# An antibody against the helices and loop of Csm2

A glutamate on one helix of Csm2 sat in the middle of this binding site, between a patch rich in alanine and a stretch crowded with charge. The target was the CRISPR system Cms protein Csm2 from Chloroflexota, and the binder was an antibody Fv.

Target sequence: MSRINLNAIVVQGDAATLVAEAEELGKQLVQQRLSTSQIRNIFGTVRRIEMNWPERPQDEAERQRVTKSQRELLLLKPKMAYQAKRERGRGVGMLTDVLSEAIDLVGKDRTKFQHFVDFFEAILAYHKAHGGN

Starting design: VH: QVQLVQSGAEVKKPGASVKVSCKASGYTSPLVYMNWVRQATGQGLEWMGWIRLVLGITGYAQKFQGRVTMTRNTSISTAYMELSSLRSEDTAVYYCARHEYTSKAYQLYYWGQGTTVTVSS VL: QSVLTQPPSVSAAPGQKVTISCSGSSSNIGGGGVSWYQQLPGTAPKLLIYDNNKRQSGIPDRFSGSKSGTSATLGITGLQTGDEADYYCGTRDPSLPRGKVFGGGTKLTVL

Modelled complex:
């Protein structure tokens, strides 16, 4: 089982590694017949967190949104584990295992969260580009 | 070499809608954002929003939320911007512009030639 | 959304140096990379500088950029009549992911 260089992607923000690893995983997910409908709620949650997590909080209200967003991201891990258990096939589990490990590397850092979002979106874009549904 | 070619000039009446197209050639990456920027005569640049061509995900500037719709047809590498409920203040040149994917992607490197939209009664 | 303030115009003679300022806030310039665009009359904007101080390929080294705190500066040395154009700064708009905002523009006249 290949290990993805998530440290380079999430912690270091290495765009070349992100692109290469996202394309390879996207192709594997096509082979495992992942459908984007199977992970729609997970992706929607990530998009909502991204919209609500200010990059440079300027006041107490924005700092509270940071705390809430960090908590919602961490709670995505059990949500993904549940989704992987429910779904048929290996594709959902393959994706959610990678994303769960990436979330651990994000921790509470907004910049690392952006690297995670970029990676997730790139995986889905390559999945679709290589014929995924 | 990436080129962005936009549809031709439009003349519209107030209250109508306009749909501008932007076709990308020489490029196939799924990771770019197509942006739309407008410029009224003698005025500055105004960012309207972006669309990801492959995923169809959009982000609109608040000023245009509810009036702008950005779409695409991936089979022909074309992005579209539709602006509804047109007013005379919407008279402008509308540009599509693309940035390369990076974690610091705030620059717009490739620009279309612009599409003049005139809204007059 | 935040407003990026540029002087409406600047002028200088051929061969001289000019600077164009762009003032913003901690939420835009302070937190994001600044880009600069040249717009010659009747043409689309052209990227000159990105990520504060990096020149785009093909841009002469007499164009330079810098950022300090919440302000950015475009410097042009050895002015040529062909530099007469409108210049825009651009950076992040923090109101949405990958949002963008532009300055009001500066008209450079070469006298």
């Amino acid at each position: 089982m290949s290990r993805i260089n998530l440290n380079a992607i999430v912690v270091q923000g290495d765009a070349a590694t992100l692109v290469a690893e996202a394309e390879e995983l996207g192709k594997q997910l096509v082979q495992q017949r992942l459908s984007t409908s199977q992970i729609r709620n997970i992706f929607g949650t990530v998009r909502r967190i991204e919209m609500n997590w200010p990059e440079r909080p300027q006041d107490e209200a924005e700092r509270q949104r940071v705390t809430k967003s960090q908590r919602e991201l961490l709670l995505l891990k059990p949500k993904m584990a549940y989704q992987a258990k429910r779904e048929r096939g290996r594709g959902v589990g393959m994706l959610t295992d990678v994303l769960s490990e990436a979330i651990d590397l994000v921790g509470k850092d907004r910049t690392k969260f952006q690297h995670f979002v970029d990676f997730f979106e790139a995986i889905l874009a390559y999945h679709k580009a290589h014929g995924g549904n | 070499q990436v080129q962005l070619v936009q549809s031709g000039a439009e003349v519209k009446k107030p209250g109508a809608s306009v749909k501008v197209s932007c076709k990308a050639s020489g490029y196939t990456s799924p990771l770019v954002y197509m942006n739309w920027v407008r410029q009224a005569t003698g005025q500055g640049l105004e960012w309207m929003g972006w669309i990801r061509l492959v995923l169809g995900i959009t982000g609109y500037a608040q000023k245009f939320q509810g009036r702008v719709t950005m779409t695409r047809n991936t089979s022909i590498s074309t992005a579209y911007m539709e602006l509804s409920s047109l007013r005379s203040e919407d008279t402008a040149v509308y540009y599509c512009a693309r940035h390369e994917y990076t974690s610091k992607a705030y620059q717009l490197y490739y620009w279309g030639q612009g599409t003049t939209v005139t809204v007059s009664s | 959304q935040s407003v990026l303030t540029q002087p409406p115009s600047v002028s200088a003679a051929p061969g001289q140096k000019v600077t164009i300022s762009c003032s913003g806030s901690s939420s835009n310039i302070g937190g994001g990379g600044v880009s600069w665009y040249q717009q010659l009359p009747g043409t689309a904007p052209k990227l000159l500088i990105y990520d504060n101080n990096k020149r785009q390929s093909g841009i002469p080294d007499r164009f330079s950029g810098s950022k300090s705190g919440t302000s950015a500066t475009l410097g042009i040395t050895g002015l040529q009549t062909g530099d007469e154009a409108d210049y825009y700064c651009g950076t992040r708009d923090p109101s949405l992911p990958r949002g963008k905002v532009f300055g009001g523009g500066t008209k450079l006249t070469v006298l």

All the structures here, along with every gain, loss and neutral result, were computed rather than measured. Residues are numbered sequentially along each chain.

At the start that glutamate, Glu121, formed a salt bridge with heavy-chain Arg52 and a hydrogen bond with heavy-chain Tyr33. The heavy chain covered the surrounding helices, while the light chain reached target Glu50, Met51 and a loop carrying Glu55, Arg56 and Gln58. Each mutant was built on the best design so far, called the template, and compared with it.

## The CDR3 loops and the charged center

Light-chain p.Pro97Phe made the modelled interaction far weaker. Pro97, in CDR-L3, had rested against target Glu50 and Met51, whereas the mutant could not be placed reliably on Csm2. Proline is compact, and a phenyl ring may have needed more room than this stretch of helix offered.

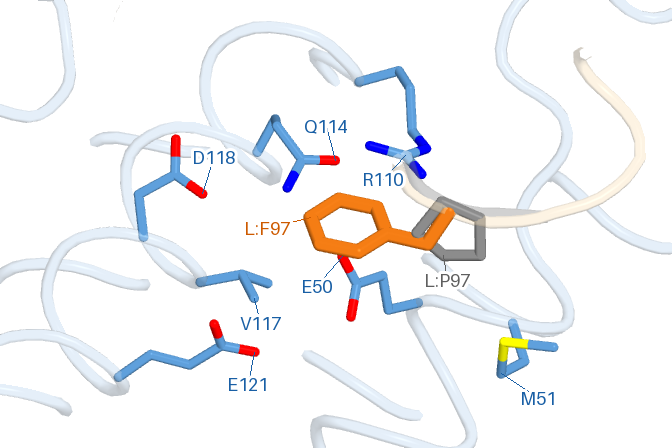
Light-chain p.Pro97Phe laid onto the template's pose near target Glu50 and Met51, with the old side chain in gray, the new one in orange and target residues in blue. Only one of the repeated predictions is pictured each time, with dashes for its possible hydrogen bonds; the discussion ignores those that don't recur across predictions.

Heavy-chain p.Tyr106Asn was predicted to be tolerated, with little change either way. Neither residue kept a steady contact with the target from this CDR-H3 position, which probably explains why the ring was dispensable. Heavy-chain Tyr101 picked up packing against target Ala15, but the swap was not kept.

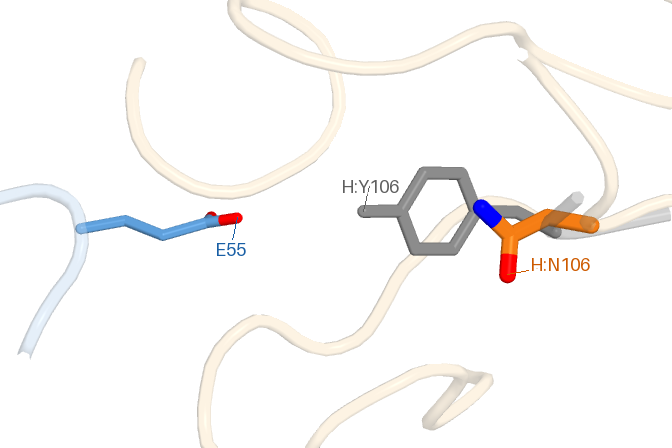
Heavy-chain p.Tyr106Asn, shown with target Glu55.

The combination of heavy-chain p.Arg52His + heavy-chain p.Ile57Ala + light-chain p.Arg92Lys scored far below the template. In CDR-H2, Arg52 had paired with target Glu121 and Ile57 had covered target Phe43 and Arg47, while Arg92 in CDR-L3 had paired with target Glu55. No trustworthy complex emerged for the mutant. Packing and charge pairing changed together, so no single swap could be blamed.

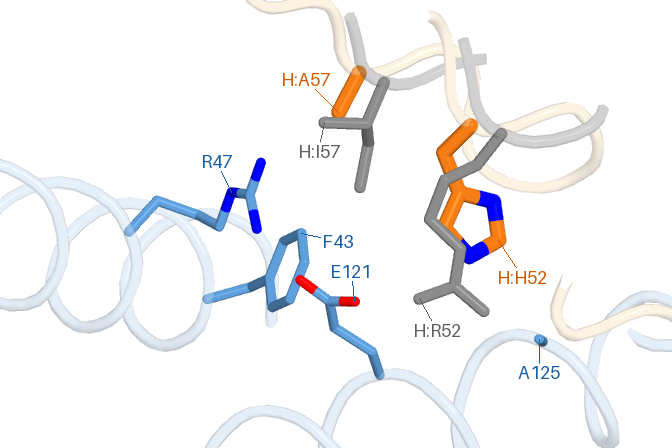
Heavy-chain p.Arg52His + p.Ile57Ala with target Phe43, Arg47, Glu121 and Ala125.

## CDR-H1 on the alanine patch

Heavy-chain p.Pro30Met was predicted to be severely damaging. The proline had nestled against target Ala125, Tyr126 and Ala129, and with methionine the antibody's position became uncertain. Alanines let a partner come very close to a helix, which plausibly suited a small rigid ring better than a long flexible chain.

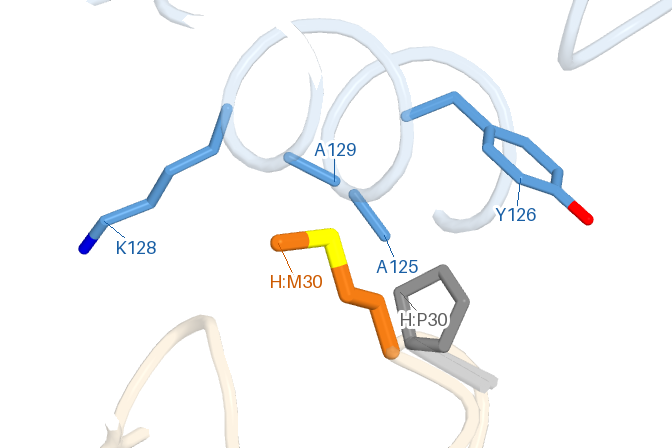
Heavy-chain p.Pro30Met overlaid on the template's pose beside target Ala125, Tyr126 and Ala129.

With heavy-chain p.Pro30Glu + p.Leu31Asp + p.Val54Ile, the antibody was expected to be a much weaker binder. Next to Pro30, Leu31 had lain against target Val19, Ala122 and Tyr126, while Val54 in CDR-H2 had leaned on target Lys128. The mutant found no convincing placement. Burying carboxylates on a nonpolar surface costs them their water and was a likely problem, though the swaps were not separated.

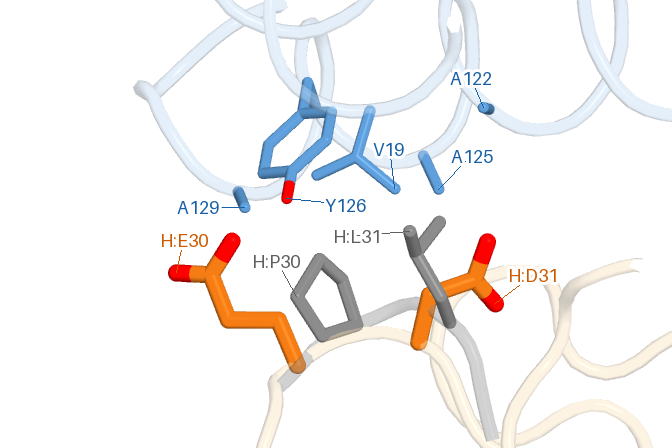
Heavy-chain p.Pro30Glu + p.Leu31Asp laid onto the template's pose near target Val19, Ala122, Tyr126 and Ala129.

## Around Met51 and Glu121

Light-chain p.Leu96Ser was computed to be favorable and became part of the template. This CDR-L3 leucine had only grazed target Met51, and serine made no lasting contact. Heavy-chain Tyr101 also lost its hydrogen bond to target Asp118, so the contacts did not explain the gain. A small polar residue may simply have suited a position with little to bury.

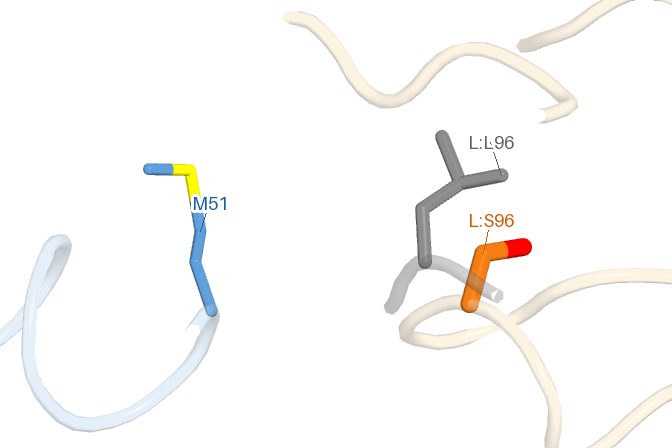
Light-chain p.Leu96Ser next to target Met51.

The next mutant, heavy-chain p.Arg52Gln, scored above the template and replaced it. The salt bridge to target Glu121 disappeared, glutamine merely brushed target Ala125, and the antibody shifted on the site. A salt bridge has to repay the cost of stripping water from its charges, and a shorter, neutral residue perhaps let CDR-H2 settle more comfortably.

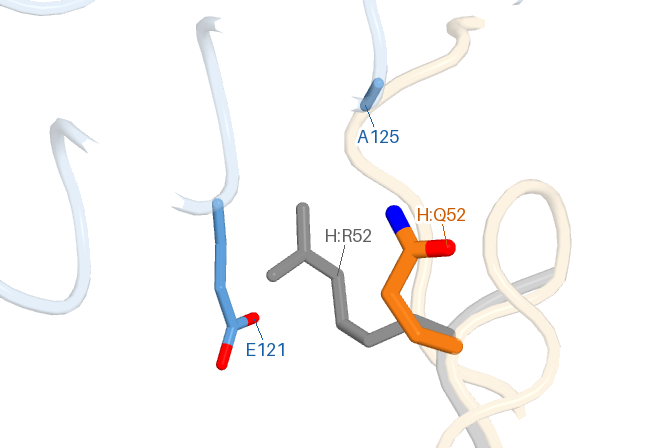
Heavy-chain p.Arg52Gln with target Glu121 and Ala125.

## The Arg56 loop and the heavy-chain flanks

Light-chain p.Gly32Asp left the modelled interaction about as strong as before. Where glycine had made no steady contact, aspartate formed a salt bridge from CDR-L1 to target Arg56, which also gained a backbone hydrogen bond with light-chain Gly31. However, Arg56 now lay near the like charge of light-chain Arg92, and heavy-chain Leu55 lost its packing against target Glu121. These effects may have cancelled, and glycine stayed.

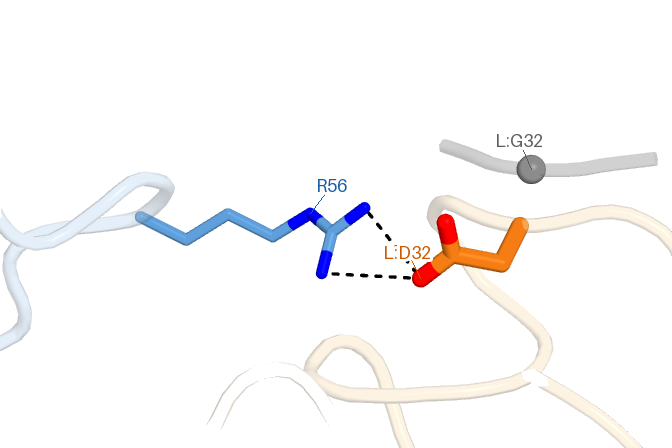
Light-chain p.Gly32Asp beside target Arg56.

Heavy-chain p.Thr102Ser + heavy-chain p.Ser103Tyr + light-chain p.Ser27Gln was predicted to be advantageous, and all three swaps were carried forward. Ser27 had hardly reached target Arg56, whereas the longer glutamine lay against both Arg56 and Gln58. Neither CDR-H3 position held a steady contact before or after, and light-chain Arg98 lost its salt bridge to target Asp118. The extra reach to the loop was the most visible gain, but the credit belonged to the set.

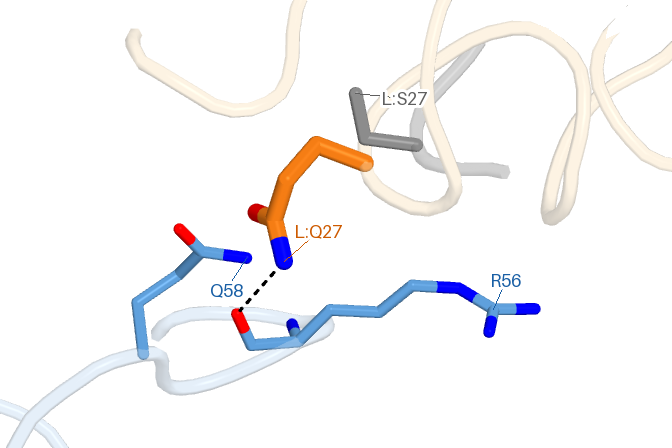
Light-chain p.Ser27Gln with target Arg56 and Gln58.

After heavy-chain p.Val54Leu + heavy-chain p.Leu55Val + light-chain p.Ser26Trp, the modelled interaction got much weaker. Val54 had been sitting against target Ala125 and Lys128, and Leu55 against target Glu121, Leu124 and Ala125, while Ser26 had skimmed target Arg56. The mutant had no dependable pose. Exchanging side-chain lengths in CDR-H2 could have spoiled a close fit, or tryptophan could have crowded the loop.

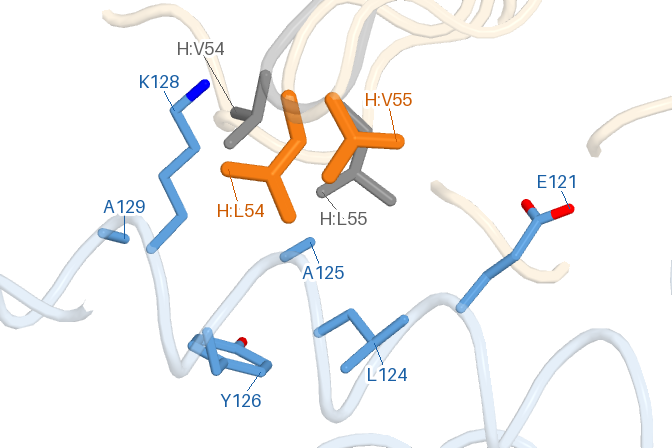
Heavy-chain p.Val54Leu + p.Leu55Val overlaid on the template's pose near target Glu121, Leu124, Ala125 and Lys128.

## The CDR3 loops near Asp118

Heavy-chain p.Tyr103Phe was computed to be unfavorable, so tyrosine remained. It had shown no persistent target contact, while phenylalanine packed against target Ala15. Light-chain Arg98 also regained its salt bridge to target Asp118 and was no longer close to target Arg47. These apparently helpful changes did not account for the result, which suggested some unseen role for the hydroxyl, perhaps in facing water.

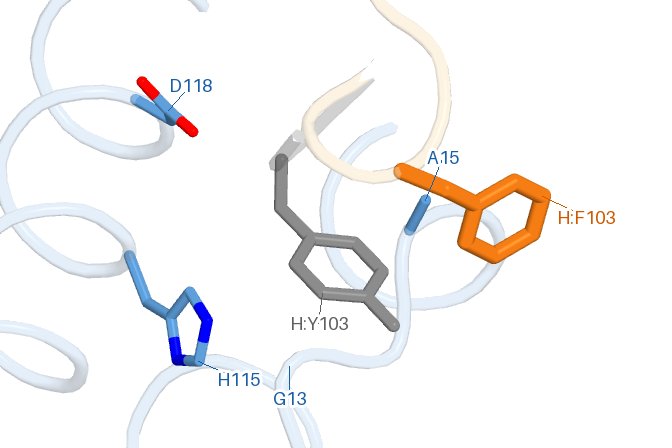
Heavy-chain p.Tyr103Phe with target Gly13, Ala15, His115 and Asp118.

Light-chain p.Arg98Phe scored far below the template. Despite lying near target Arg47, this CDR-L3 arginine had formed salt bridges with target Glu50 and Glu121. Phenylalanine could only rest against Glu50. The antibody shifted and made new heavy-chain contacts with target Gln114, Asp118 and Glu121, but heavy-chain Pro30 came off target Ala125 and Ala129, and heavy-chain Leu31 off target Val19. The positive charge seemed to help hold the whole interface in register.

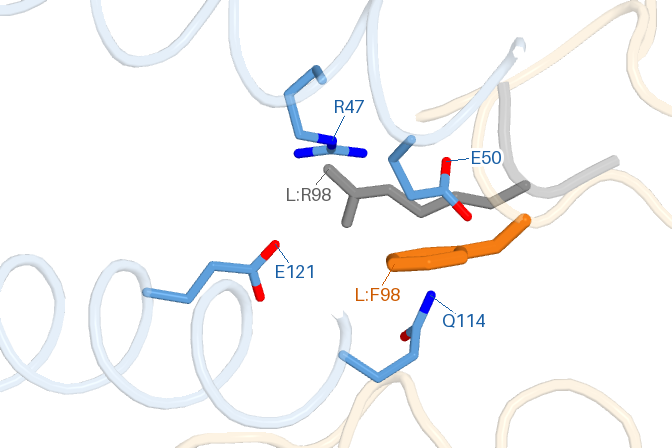
Light-chain p.Arg98Phe, with the template laid onto the new pose, near target Arg47, Glu50 and Glu121.

## The CDR1 loops at Val19 and Arg56

Heavy-chain p.Leu31Val was computed to be roughly neutral and was not adopted. Valine kept leucine's contacts with target Ala122 and Tyr126 but fell short of Val19, while heavy-chain Tyr101 recovered its hydrogen bond to target Asp118. A smaller hydrophobic side chain apparently covered enough of the patch.

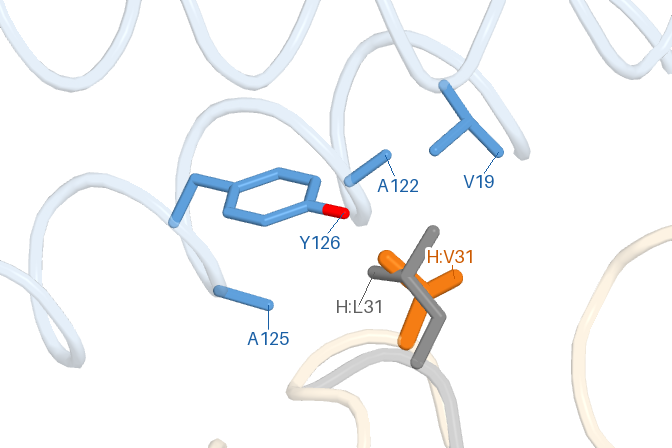
Heavy-chain p.Leu31Val with target Val19, Ala122, Ala125 and Tyr126.

The light-chain p.Ser26Thr mutant scored level with the template, which stayed unchanged. Serine's glancing contact with target Arg56 gave way to a backbone hydrogen bond. At an exposed loop, such a bond may be worth little more than the bond to water it replaces.

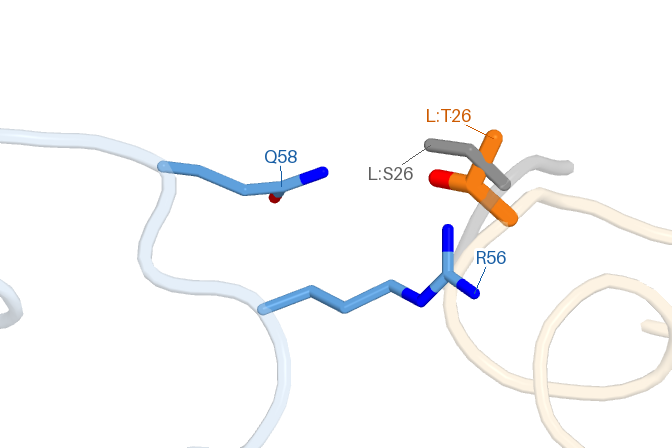
Light-chain p.Ser26Thr beside target Arg56 and Gln58.

Heavy-chain p.Leu31Ser was expected to give a far weaker binder. Leucine had spanned target Val19, Ala122 and Tyr126, and with serine no reliable arrangement was found. Since valine had been tolerated, the likely requirement was nonpolar bulk, which a small hydroxyl-bearing side chain could not supply.

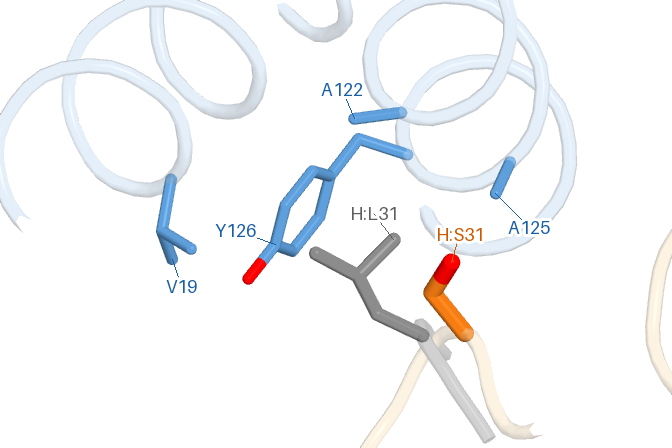
Heavy-chain p.Leu31Ser laid onto the template's pose near target Val19, Ala122 and Tyr126.

## CDR-L3 from Glu50 to Glu55

With light-chain p.Arg92Asn, the modelled interaction got weaker. Arginine's salt bridge to target Glu55 dwindled to a faint touch, and heavy-chain Tyr101 lost contact with target Val19. Light-chain Arg98 regained target Asp118 and moved clear of target Arg47, but that did not make up the difference. Asparagine probably lacked both the reach and the charge for this glutamate.

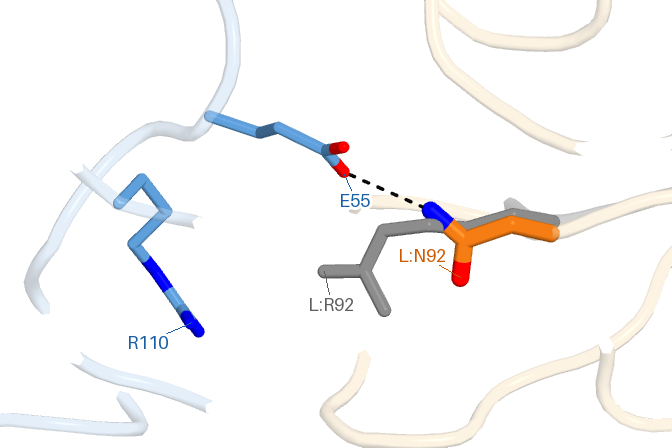
Light-chain p.Arg92Asn with target Glu55 and Arg110.

Light-chain p.Pro97Asn was predicted to be tolerated, without displacing the template. Proline's packing against target Glu50 and Met51 became light contact with those residues and Arg47. As the antibody shifted, heavy-chain Leu31 traded target Val19 and Tyr126 for Asp118 and Glu121, heavy-chain Pro30 left target Ala129, and heavy-chain Ser102 gained a hydrogen bond to target Gln114. The earlier trouble with phenylalanine thus seemed more a matter of bulk than of losing proline, although the template had changed in between.

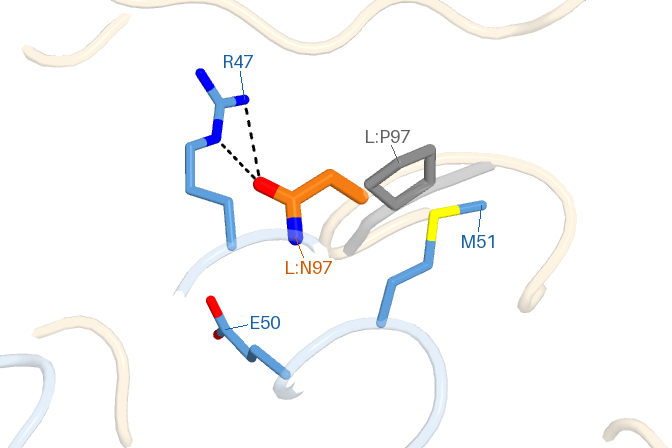
Light-chain p.Pro97Asn, with the template laid onto the new pose, near target Arg47, Glu50 and Met51.

## The whole interface

The best design carried heavy-chain p.Arg52Gln + p.Thr102Ser + p.Ser103Tyr and light-chain p.Ser27Gln + p.Leu96Ser. It was expected to be a far stronger binder than the starting antibody.

Final design: VH: QVQLVQSGAEVKKPGASVKVSCKASGYTSPLVYMNWVRQATGQGLEWMGWIQLVLGITGYAQKFQGRVTMTRNTSISTAYMELSSLRSEDTAVYYCARHEYSYKAYQLYYWGQGTTVTVSS VL: QSVLTQPPSVSAAPGQKVTISCSGSSQNIGGGGVSWYQQLPGTAPKLLIYDNNKRQSGIPDRFSGSKSGTSATLGITGLQTGDEADYYCGTRDPSSPRGKVFGGGTKLTVL

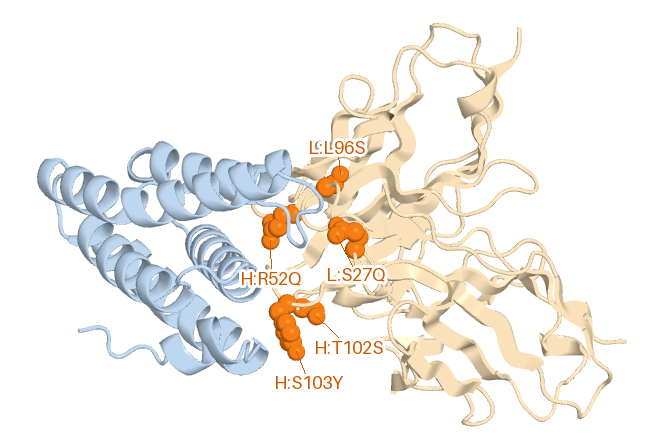
The final complex, with Csm2 in pale blue, the antibody in pale orange and the side chains that differ from the start as orange spheres.

On the heavy chain, the predictions favored close nonpolar packing against the target's helices: proline at 30, and leucine or valine at 31. Val54, Leu55, Ile57 and Tyr101 extended that surface and Tyr33 hydrogen-bonded to target Glu121, although none of these was swapped alone. Glutamine was preferred to arginine at 52, and tyrosine to phenylalanine at 103.

On the light chain, they favored long, positive side chains facing the target's acids, with Arg92 at Glu55 and Arg98 between Glu50 and Glu121. Position 96 did better with serine than leucine, and 97 accepted compact proline or asparagine. Gln27 reached the target's loop as part of a favorable set.

The predictions argued against methionine at heavy-chain 30, a small polar residue at heavy-chain 31, a bulky ring at light-chain 97, and neutral replacements for either light-chain arginine. They also gave little reward for added polar bonds to target Arg56, favoring a binder that kept the nonpolar patch covered and the light chain's salt bridges to the glutamates intact.